# Side-chain chemistry at the interface of a minibinder and a capsid protein

A site built largely from β-strands poses a double chemical problem. Exposed backbone groups need hydrogen-bond partners in a precise geometry, while the side chains around them form a patchwork of nonpolar and charged surface that a binder must also match. The target here was a capsid protein, possibly a single domain of it, and the binder was an 80-residue miniprotein. All structures and outcomes came from computation, and none was measured in an experiment.

Target sequence: MAKVTDLVILNPADKTRMFSVAIGKGAPADADDVINVNVKDFPIGSQYTDLTAKKFYVRTGNTGAAADWTSIAGA

Starting binder sequence: SSDSPDENIDAFKELIREAIRELEEAAEESGGKLKLMMVVVFEDDDDDEDRYFFPFDIENNPVAQRIMQRFTDFQMSLVQ

A model of the two together, with the target as the first chain:
């Protein structure tokens, strides 16, 4: 379960160029996690970092499912 | 970067404060062409999520480009 602690929404007036940067605790794994179902605040291109597992994700899909998030290996 | 989530949350909030200062400075220098969006922070009983809103014209605003790069660099530093 992902629990977002802080969220920055960039360019909120233009939804075609909007994206978000978020940090939190836990992986975007649960079907009802807010970052999964809330596609409007977390559109394609948004970033999420799981502070507990130290994993960085980019949203690459917009279906509202956990599989929308793609983990990026550190490097 | 830190192993402590609370220290990383504090560092993320410091990036937000710096972004706000840079946007305020740019708004003053622009003579009002760039308007600073009000930062909204909220928390409910079951969550402590904070939300921050930044108006961007990324294609024509080097301040906005710098702010975006700092958030990206910070996010990448958390996984090392």

In the starting model, the binder's second strand paired with the target backbone between Thr5 and Asn11. Its first helix lay against target residues including Asp6, Val8, Ile23 and Leu51, and its second helix reached from target Phe19 and Val21 to Thr49 and Phe56. Each design was made from, and compared with, the best one so far, here called the template.

## The loops and the second strand

The first design combined aspartate 3 to glutamate, phenylalanine 56 to methionine and methionine 68 to arginine, and the set was predicted to be neutral. In a shifted pose, binder Met56 formed a backbone hydrogen bond with target Phe19 and rested against Phe19 and Val21, whereas the phenylalanine had only grazed Asn11. Position 68 still touched target Phe19, but position 3 lost its salt bridge to target Lys54. Gains and losses may have cancelled, and the template was unchanged.

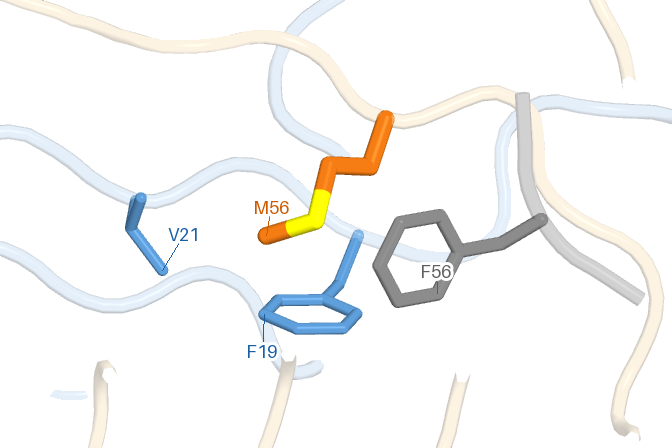
Phenylalanine 56 to methionine beside target Phe19 and Val21, with the old binder laid onto the new pose (old side chain gray, new one orange, target residues blue). Only one of the repeated predictions is pictured each time, with dashes for its possible hydrogen bonds; only those that persist from model to model count as bonds in the text.

With glutamate 49 to arginine, phenylalanine 54 to proline and methionine 68 to arginine, the binder was predicted to bind more weakly. It could not be placed reliably on the target. In the template, binder Glu49 had touched target Val4, while Phe54 had covered target Val8 and Leu10 and made backbone hydrogen bonds with Ile9 and Asn11. Proline lacks an amide hydrogen and suits strands poorly, which made it a plausible cause, although its effect was not isolated.

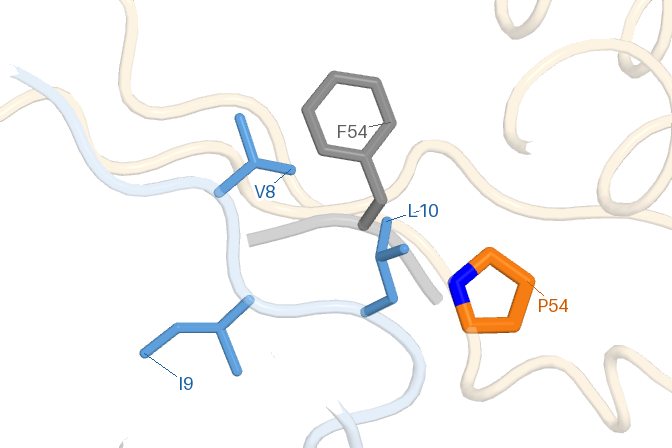
Phenylalanine 54 to proline, laid onto the earlier pose, with target Val8, Ile9 and Leu10.

Aspartate 3 to tyrosine, methionine 37 to leucine and glutamine 75 to glycine were together predicted to be strongly deleterious. Again no dependable complex emerged. Binder Gln75 had hydrogen-bonded to target Thr49 and the Ala22 backbone while lying against Val21 and Phe56. Glycine would empty that space and might loosen the helix, but the design also removed the charge that paired with target Lys54 and altered a residue near Pro12, so the cause remained uncertain.

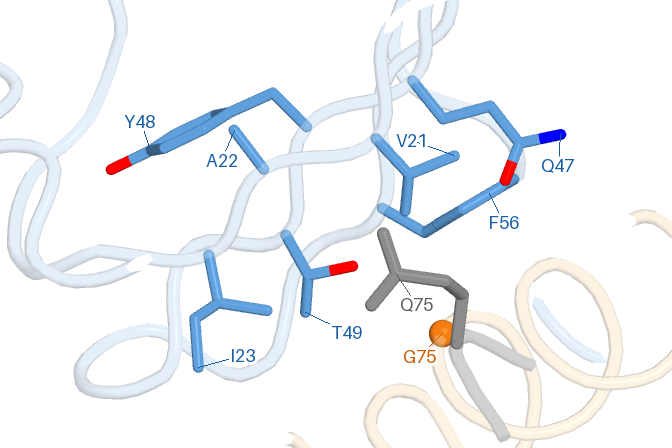
Glutamine 75 to glycine among target Val21, Ala22, Thr49 and Phe56.

The single substitution glutamate 59 to aspartate was predicted to be neutral. The shorter side chain preserved the salt bridge to target Arg17 and also lay against that residue. Either acid apparently served in this loop, and the starting design remained the template.

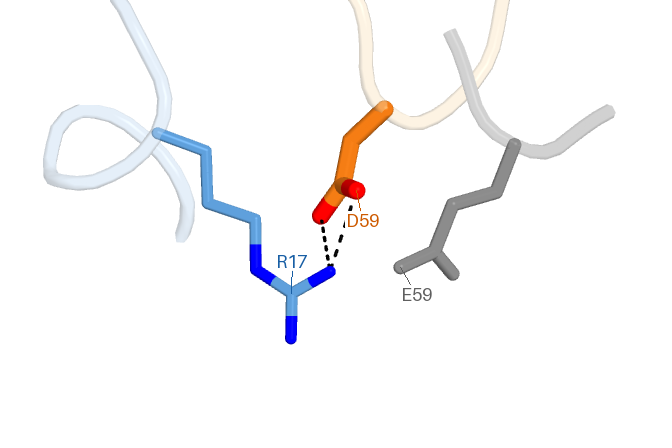
Glutamate 59 to aspartate beside target Arg17, with the old binder laid onto the new pose.

## The first helix and the strands

Changing lysine 13 to arginine gave a design predicted to bind more tightly. The lysine, in the first helix, had touched target Asp6, and arginine kept that contact while adding a salt bridge. Its longer reach and broad guanidinium group probably suited the carboxylate better. The pose also shifted, bringing binder Phe71 against target Phe19 and binder Thr72 against target Gln47, although binder Glu59 came near the like-charged target Asp14. This design became the template.

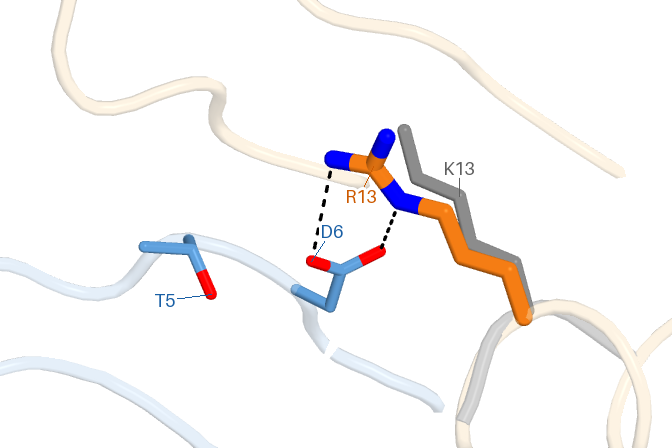
Lysine 13 to arginine beside target Thr5 and Asp6.

Isoleucine 9 to tyrosine was predicted to be strongly deleterious. The isoleucine had sat among target Thr5, Ile23 and Leu51, and the variant yielded no trustworthy pose. This largely aliphatic patch probably could not accommodate a long aromatic side chain with a polar tip.

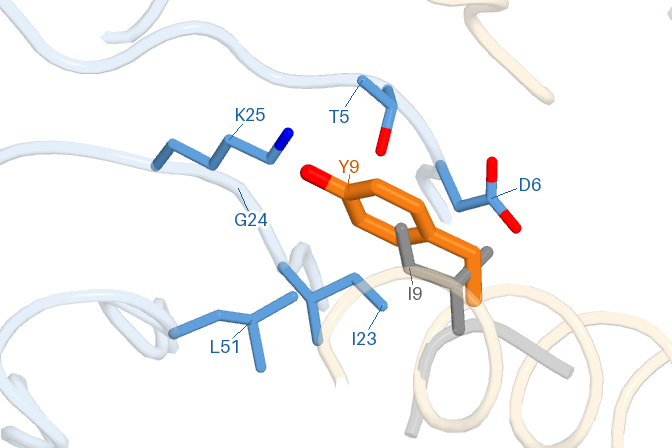
Isoleucine 9 to tyrosine among target Thr5, Ile23, Lys25 and Leu51.

A design carrying isoleucine 16 to threonine, aspartate 50 to arginine and phenylalanine 53 to histidine was predicted to bind far better. Binder Thr16 touched target Val8, as isoleucine had. Positions 50 and 53 made no lasting contact either before or after, since the second strand had already left the target's edge in the template. In the new design that edge was occupied by the first strand, whose Leu36 gained a contact with target Asn11. Binder Glu59 no longer lay near target Asp14, which may have relieved repulsion, and binder Gln75 lost touch with target Val21. These small changes did not explain so large a gain, and no single substitution could be credited. All three were carried forward in the new template.

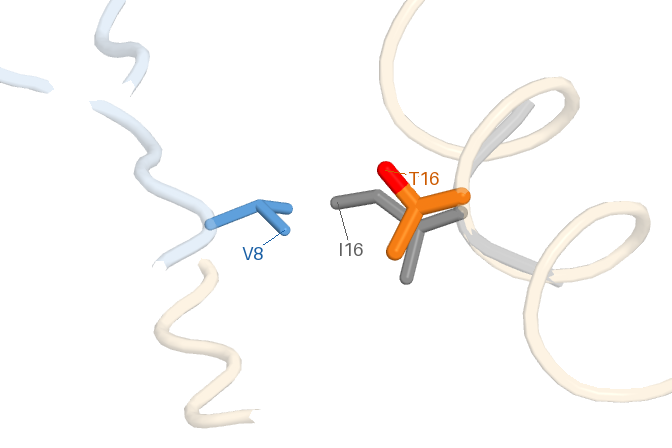
Isoleucine 16 to threonine beside target Val8.

Lysine 35 to methionine, valine 39 to tyrosine and valine 79 to phenylalanine produced a design predicted to bind far worse. Binder Met35 now touched target Leu10, and Tyr39 lay against target Asp6 and Val8, hydrogen-bonding to the former. However, the backbone hydrogen bonds from binder positions 35, 37 and 39 to target Ala13, Asn11 and Ile9 disappeared. In the second helix, Phe79 kept contact with target Phe56 and Ala73 but lost Lys54 and Lys55. The new side-chain contacts apparently did not repay the loss of strand pairing and helix packing.

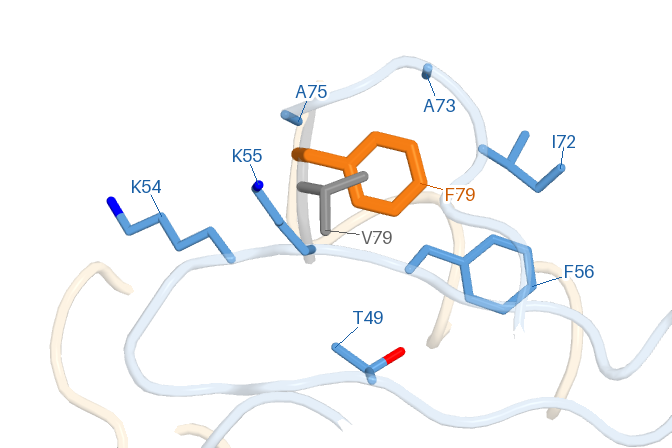
Valine 79 to phenylalanine near target Lys54, Lys55, Phe56 and Ala73.

Arginine 51 to aspartate was predicted to be deleterious. Neither residue at this second-strand position engaged the target consistently, so the contacts offered no explanation. Reversing the charge may have affected the binder's own fold or its longer-range electrostatics.

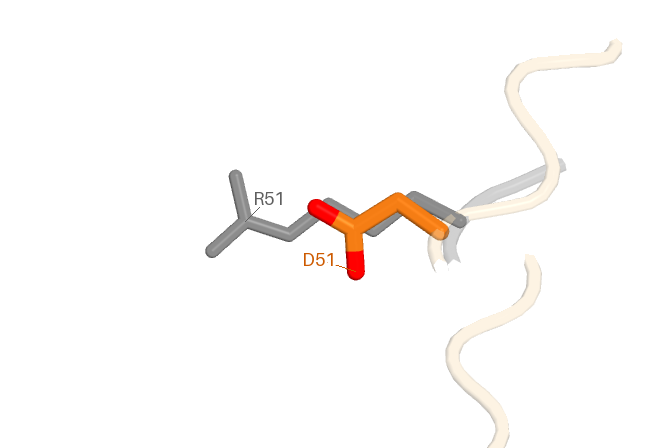
Arginine 51 to aspartate, with no target residue close enough to be drawn.

After the substitution arginine 13 to tryptophan, the binder was predicted to bind much more weakly. Both the packing and the salt bridge with target Asp6 vanished, and the indole found no stable partner, although binder Gln75 regained target Val21. Together with the earlier comparison against lysine, this suggested that the position needed a positive charge able to reach the aspartate, for which bulk was no replacement.

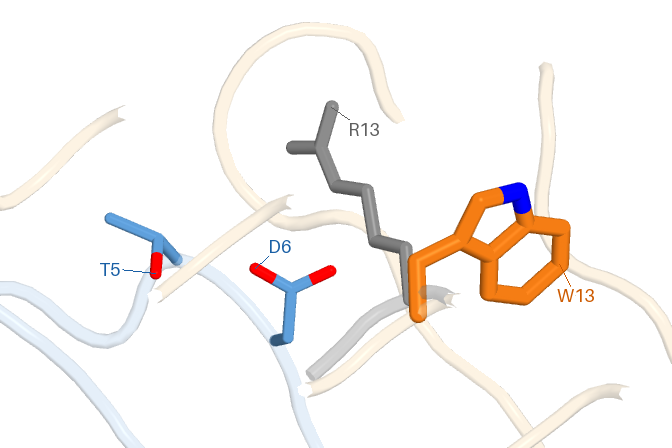
Arginine 13 to tryptophan beside target Thr5 and Asp6.

The combination of isoleucine 9 to tyrosine, glutamate 43 to threonine and threonine 72 to asparagine was predicted to be strongly deleterious. No reliable arrangement of the complex was found. Binder Glu43 had paired with the backbone of target Thr5, and binder Thr72 had hydrogen-bonded to target Gln47. Tyrosine 9 had been damaging alone and might have sufficed here, so little could be concluded about the other two substitutions.

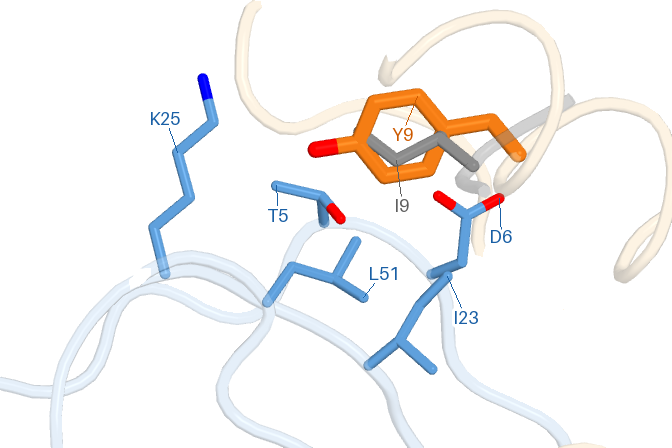
Isoleucine 9 to tyrosine near target Thr5, Asp6, Ile23 and Leu51.

The design with valine 39 to methionine was predicted to bind worse. Methionine reached target Val8, but the backbone hydrogen bond to target Ile9 was lost, as was the contact between binder Leu36 and target Asn11. Valine is β-branched and favors an extended backbone, which may explain why the pairing seen with it was absent with both methionine and tyrosine.

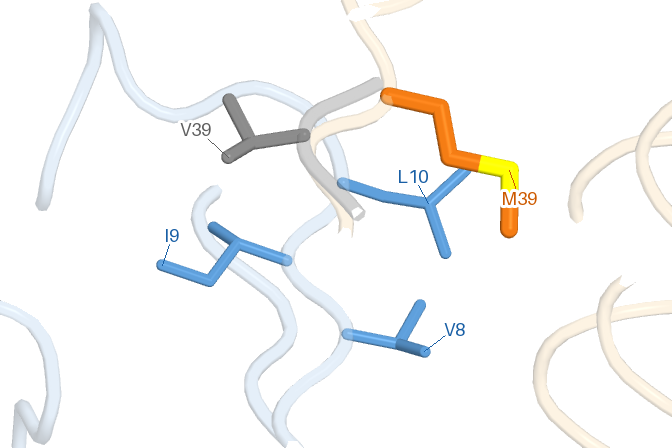
Valine 39 to methionine beside target Val8, Ile9 and Leu10, with the old binder laid onto the new pose.

Isoleucine 9 to tyrosine, made alone on the current template, was again predicted to be strongly deleterious. This time a pose was available, in which the tyrosine touched target Thr5, Ile23, Leu51 and also Lys25. Nearby, however, binder Pro5 lost target Leu51, and binder Arg13 lost its packing against target Asp6. Despite new contacts from binder Asn8 and Glu43, the larger ring seemed to disturb the seating of the first helix.

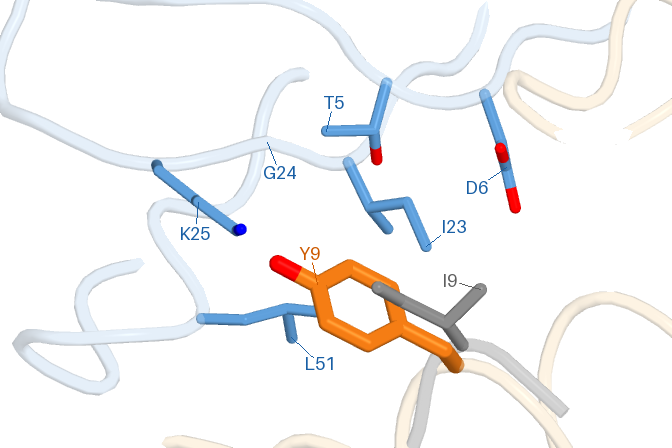
Isoleucine 9 to tyrosine with target Thr5, Ile23, Lys25 and Leu51.

## The second helix and the loop beside the paired strand

Glutamine 75 to leucine was predicted to be neutral. Leucine gave up the glutamine's side-chain hydrogen bonds but nestled among target Val21, Ile23, Gln47, Tyr48, Thr49 and Phe56, with a backbone hydrogen bond to Thr49. Broader nonpolar contact apparently compensated for the polar interactions in this mixed environment. The template kept its glutamine.

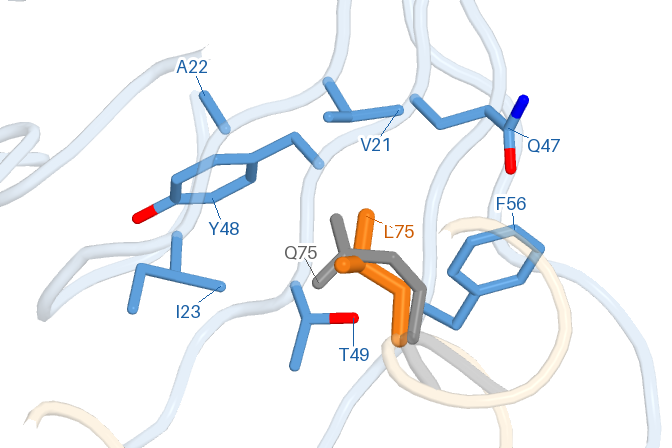
Glutamine 75 to leucine among target Val21, Ile23, Thr49 and Phe56.

With phenylalanine 71 to leucine, the design was predicted to bind more weakly. The aromatic ring had spanned target Val8, Phe19 and Val21, whereas leucine reached only Phe19. Binder Leu36 also lost target Leu10 and Asn11, although binder Asp6 gained a salt bridge to target Lys25. Leucine was probably too small to cover this hydrophobic surface.

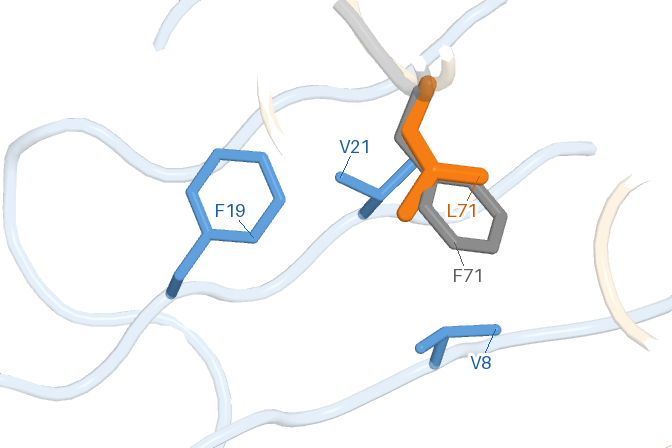
Phenylalanine 71 to leucine beside target Val8, Phe19 and Val21.

Serine 2 to glutamate, valine 79 to tryptophan and glutamine 80 to tryptophan were jointly predicted to be deleterious. Position 2 still only brushed target Lys54, and position 80 remained without a regular partner. Binder Trp79 retained target Lys55, Phe56 and Ala73 but lost Lys54, whose salt bridge with binder Asp3 also broke. Both aromatic replacements of Val79 thus lost contact with target Lys54, hinting at a preference for a compact residue, though neither was tested alone.

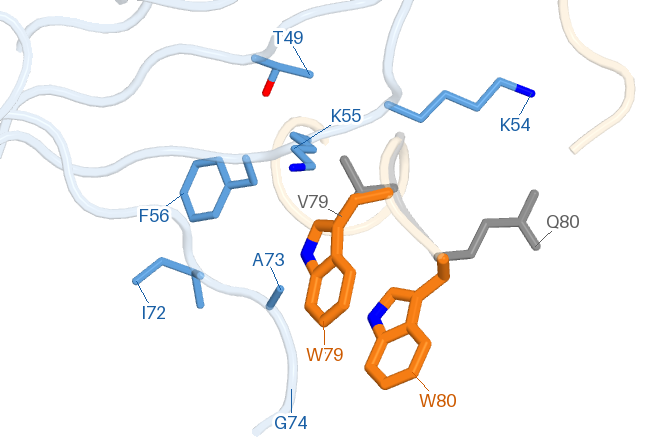
Valine 79 to tryptophan and glutamine 80 to tryptophan near target Lys54, Lys55, Phe56 and Ala73.

Methionine 76 to phenylalanine left predicted binding about the same. The ring maintained the contact with target Phe56 and extended to target Ile72. There appeared to be room for a larger hydrophobic residue but no clear benefit, and the substitution was not retained.

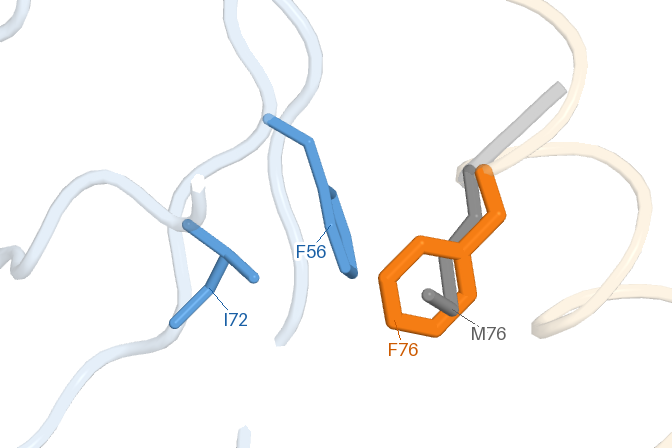
Methionine 76 to phenylalanine beside target Phe56 and Ile72.

Glutamate 43 to leucine, in the loop after the first strand, was predicted to be deleterious. Leucine preserved the backbone hydrogen bond and packing with target Thr5 and added target Val4, while binder Asp6 and Asp57 gained salt bridges to target Lys25 and Arg17. The contacts therefore did not account for the result. A charged residue may simply have suited this loop better.

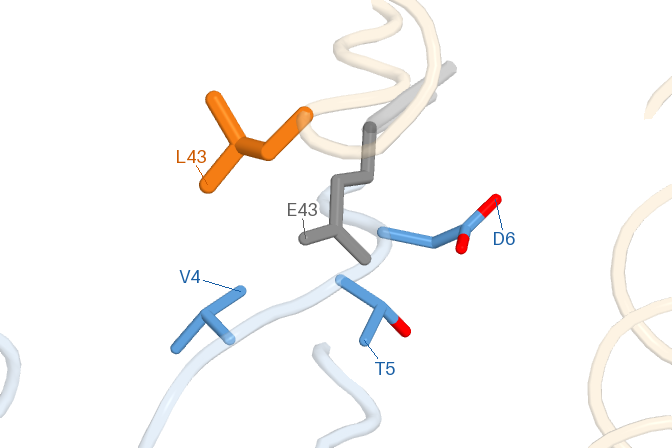
Glutamate 43 to leucine beside target Val4, Thr5 and Asp6.

## The interface as a whole

The best design carried lysine 13 to arginine, isoleucine 16 to threonine, aspartate 50 to arginine and phenylalanine 53 to histidine. It was predicted to bind far better than the starting design, and its interface was modelled with confidence.

Final binder sequence: SSDSPDENIDAFRELTREAIRELEEAAEESGGKLKLMMVVVFEDDDDDERRYHFPFDIENNPVAQRIMQRFTDFQMSLVQ

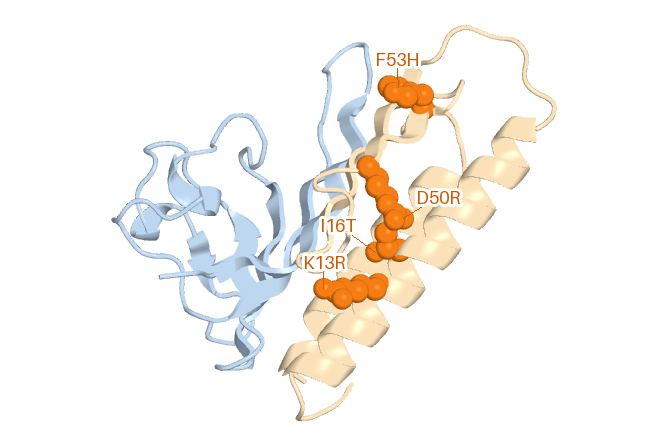
The final complex, with the target pale blue, the binder pale orange and the side chains that differ from the start as orange spheres.

The predictions favored a binder that paired a strand with the target backbone from Thr5 to Ala13 and covered the neighboring side chains with two helices. Binder positions 35, 37, 39, 41 and 43 carried the pairing, with β-branched valine preferred to methionine at 39 and glutamate to leucine at 43. In the first helix, the models favored a compact aliphatic residue at 9, against target Ile23 and Leu51, and arginine at 13, opposite target Asp6. Binder Phe12 made broad contacts between them but was never varied. Thr16, Arg50 and His53 were supported only as a group.

In the second helix, the predictions favored an aromatic ring at 71, over target Val8, Phe19 and Val21. They accepted glutamine or leucine at 75 and methionine or phenylalanine at 76, and leaned less certainly toward valine at 79. They argued against tyrosine at 9, tryptophan at 13, aspartate at 51 and leucine at 71, and more generally against gaining side-chain contact at the expense of backbone pairing.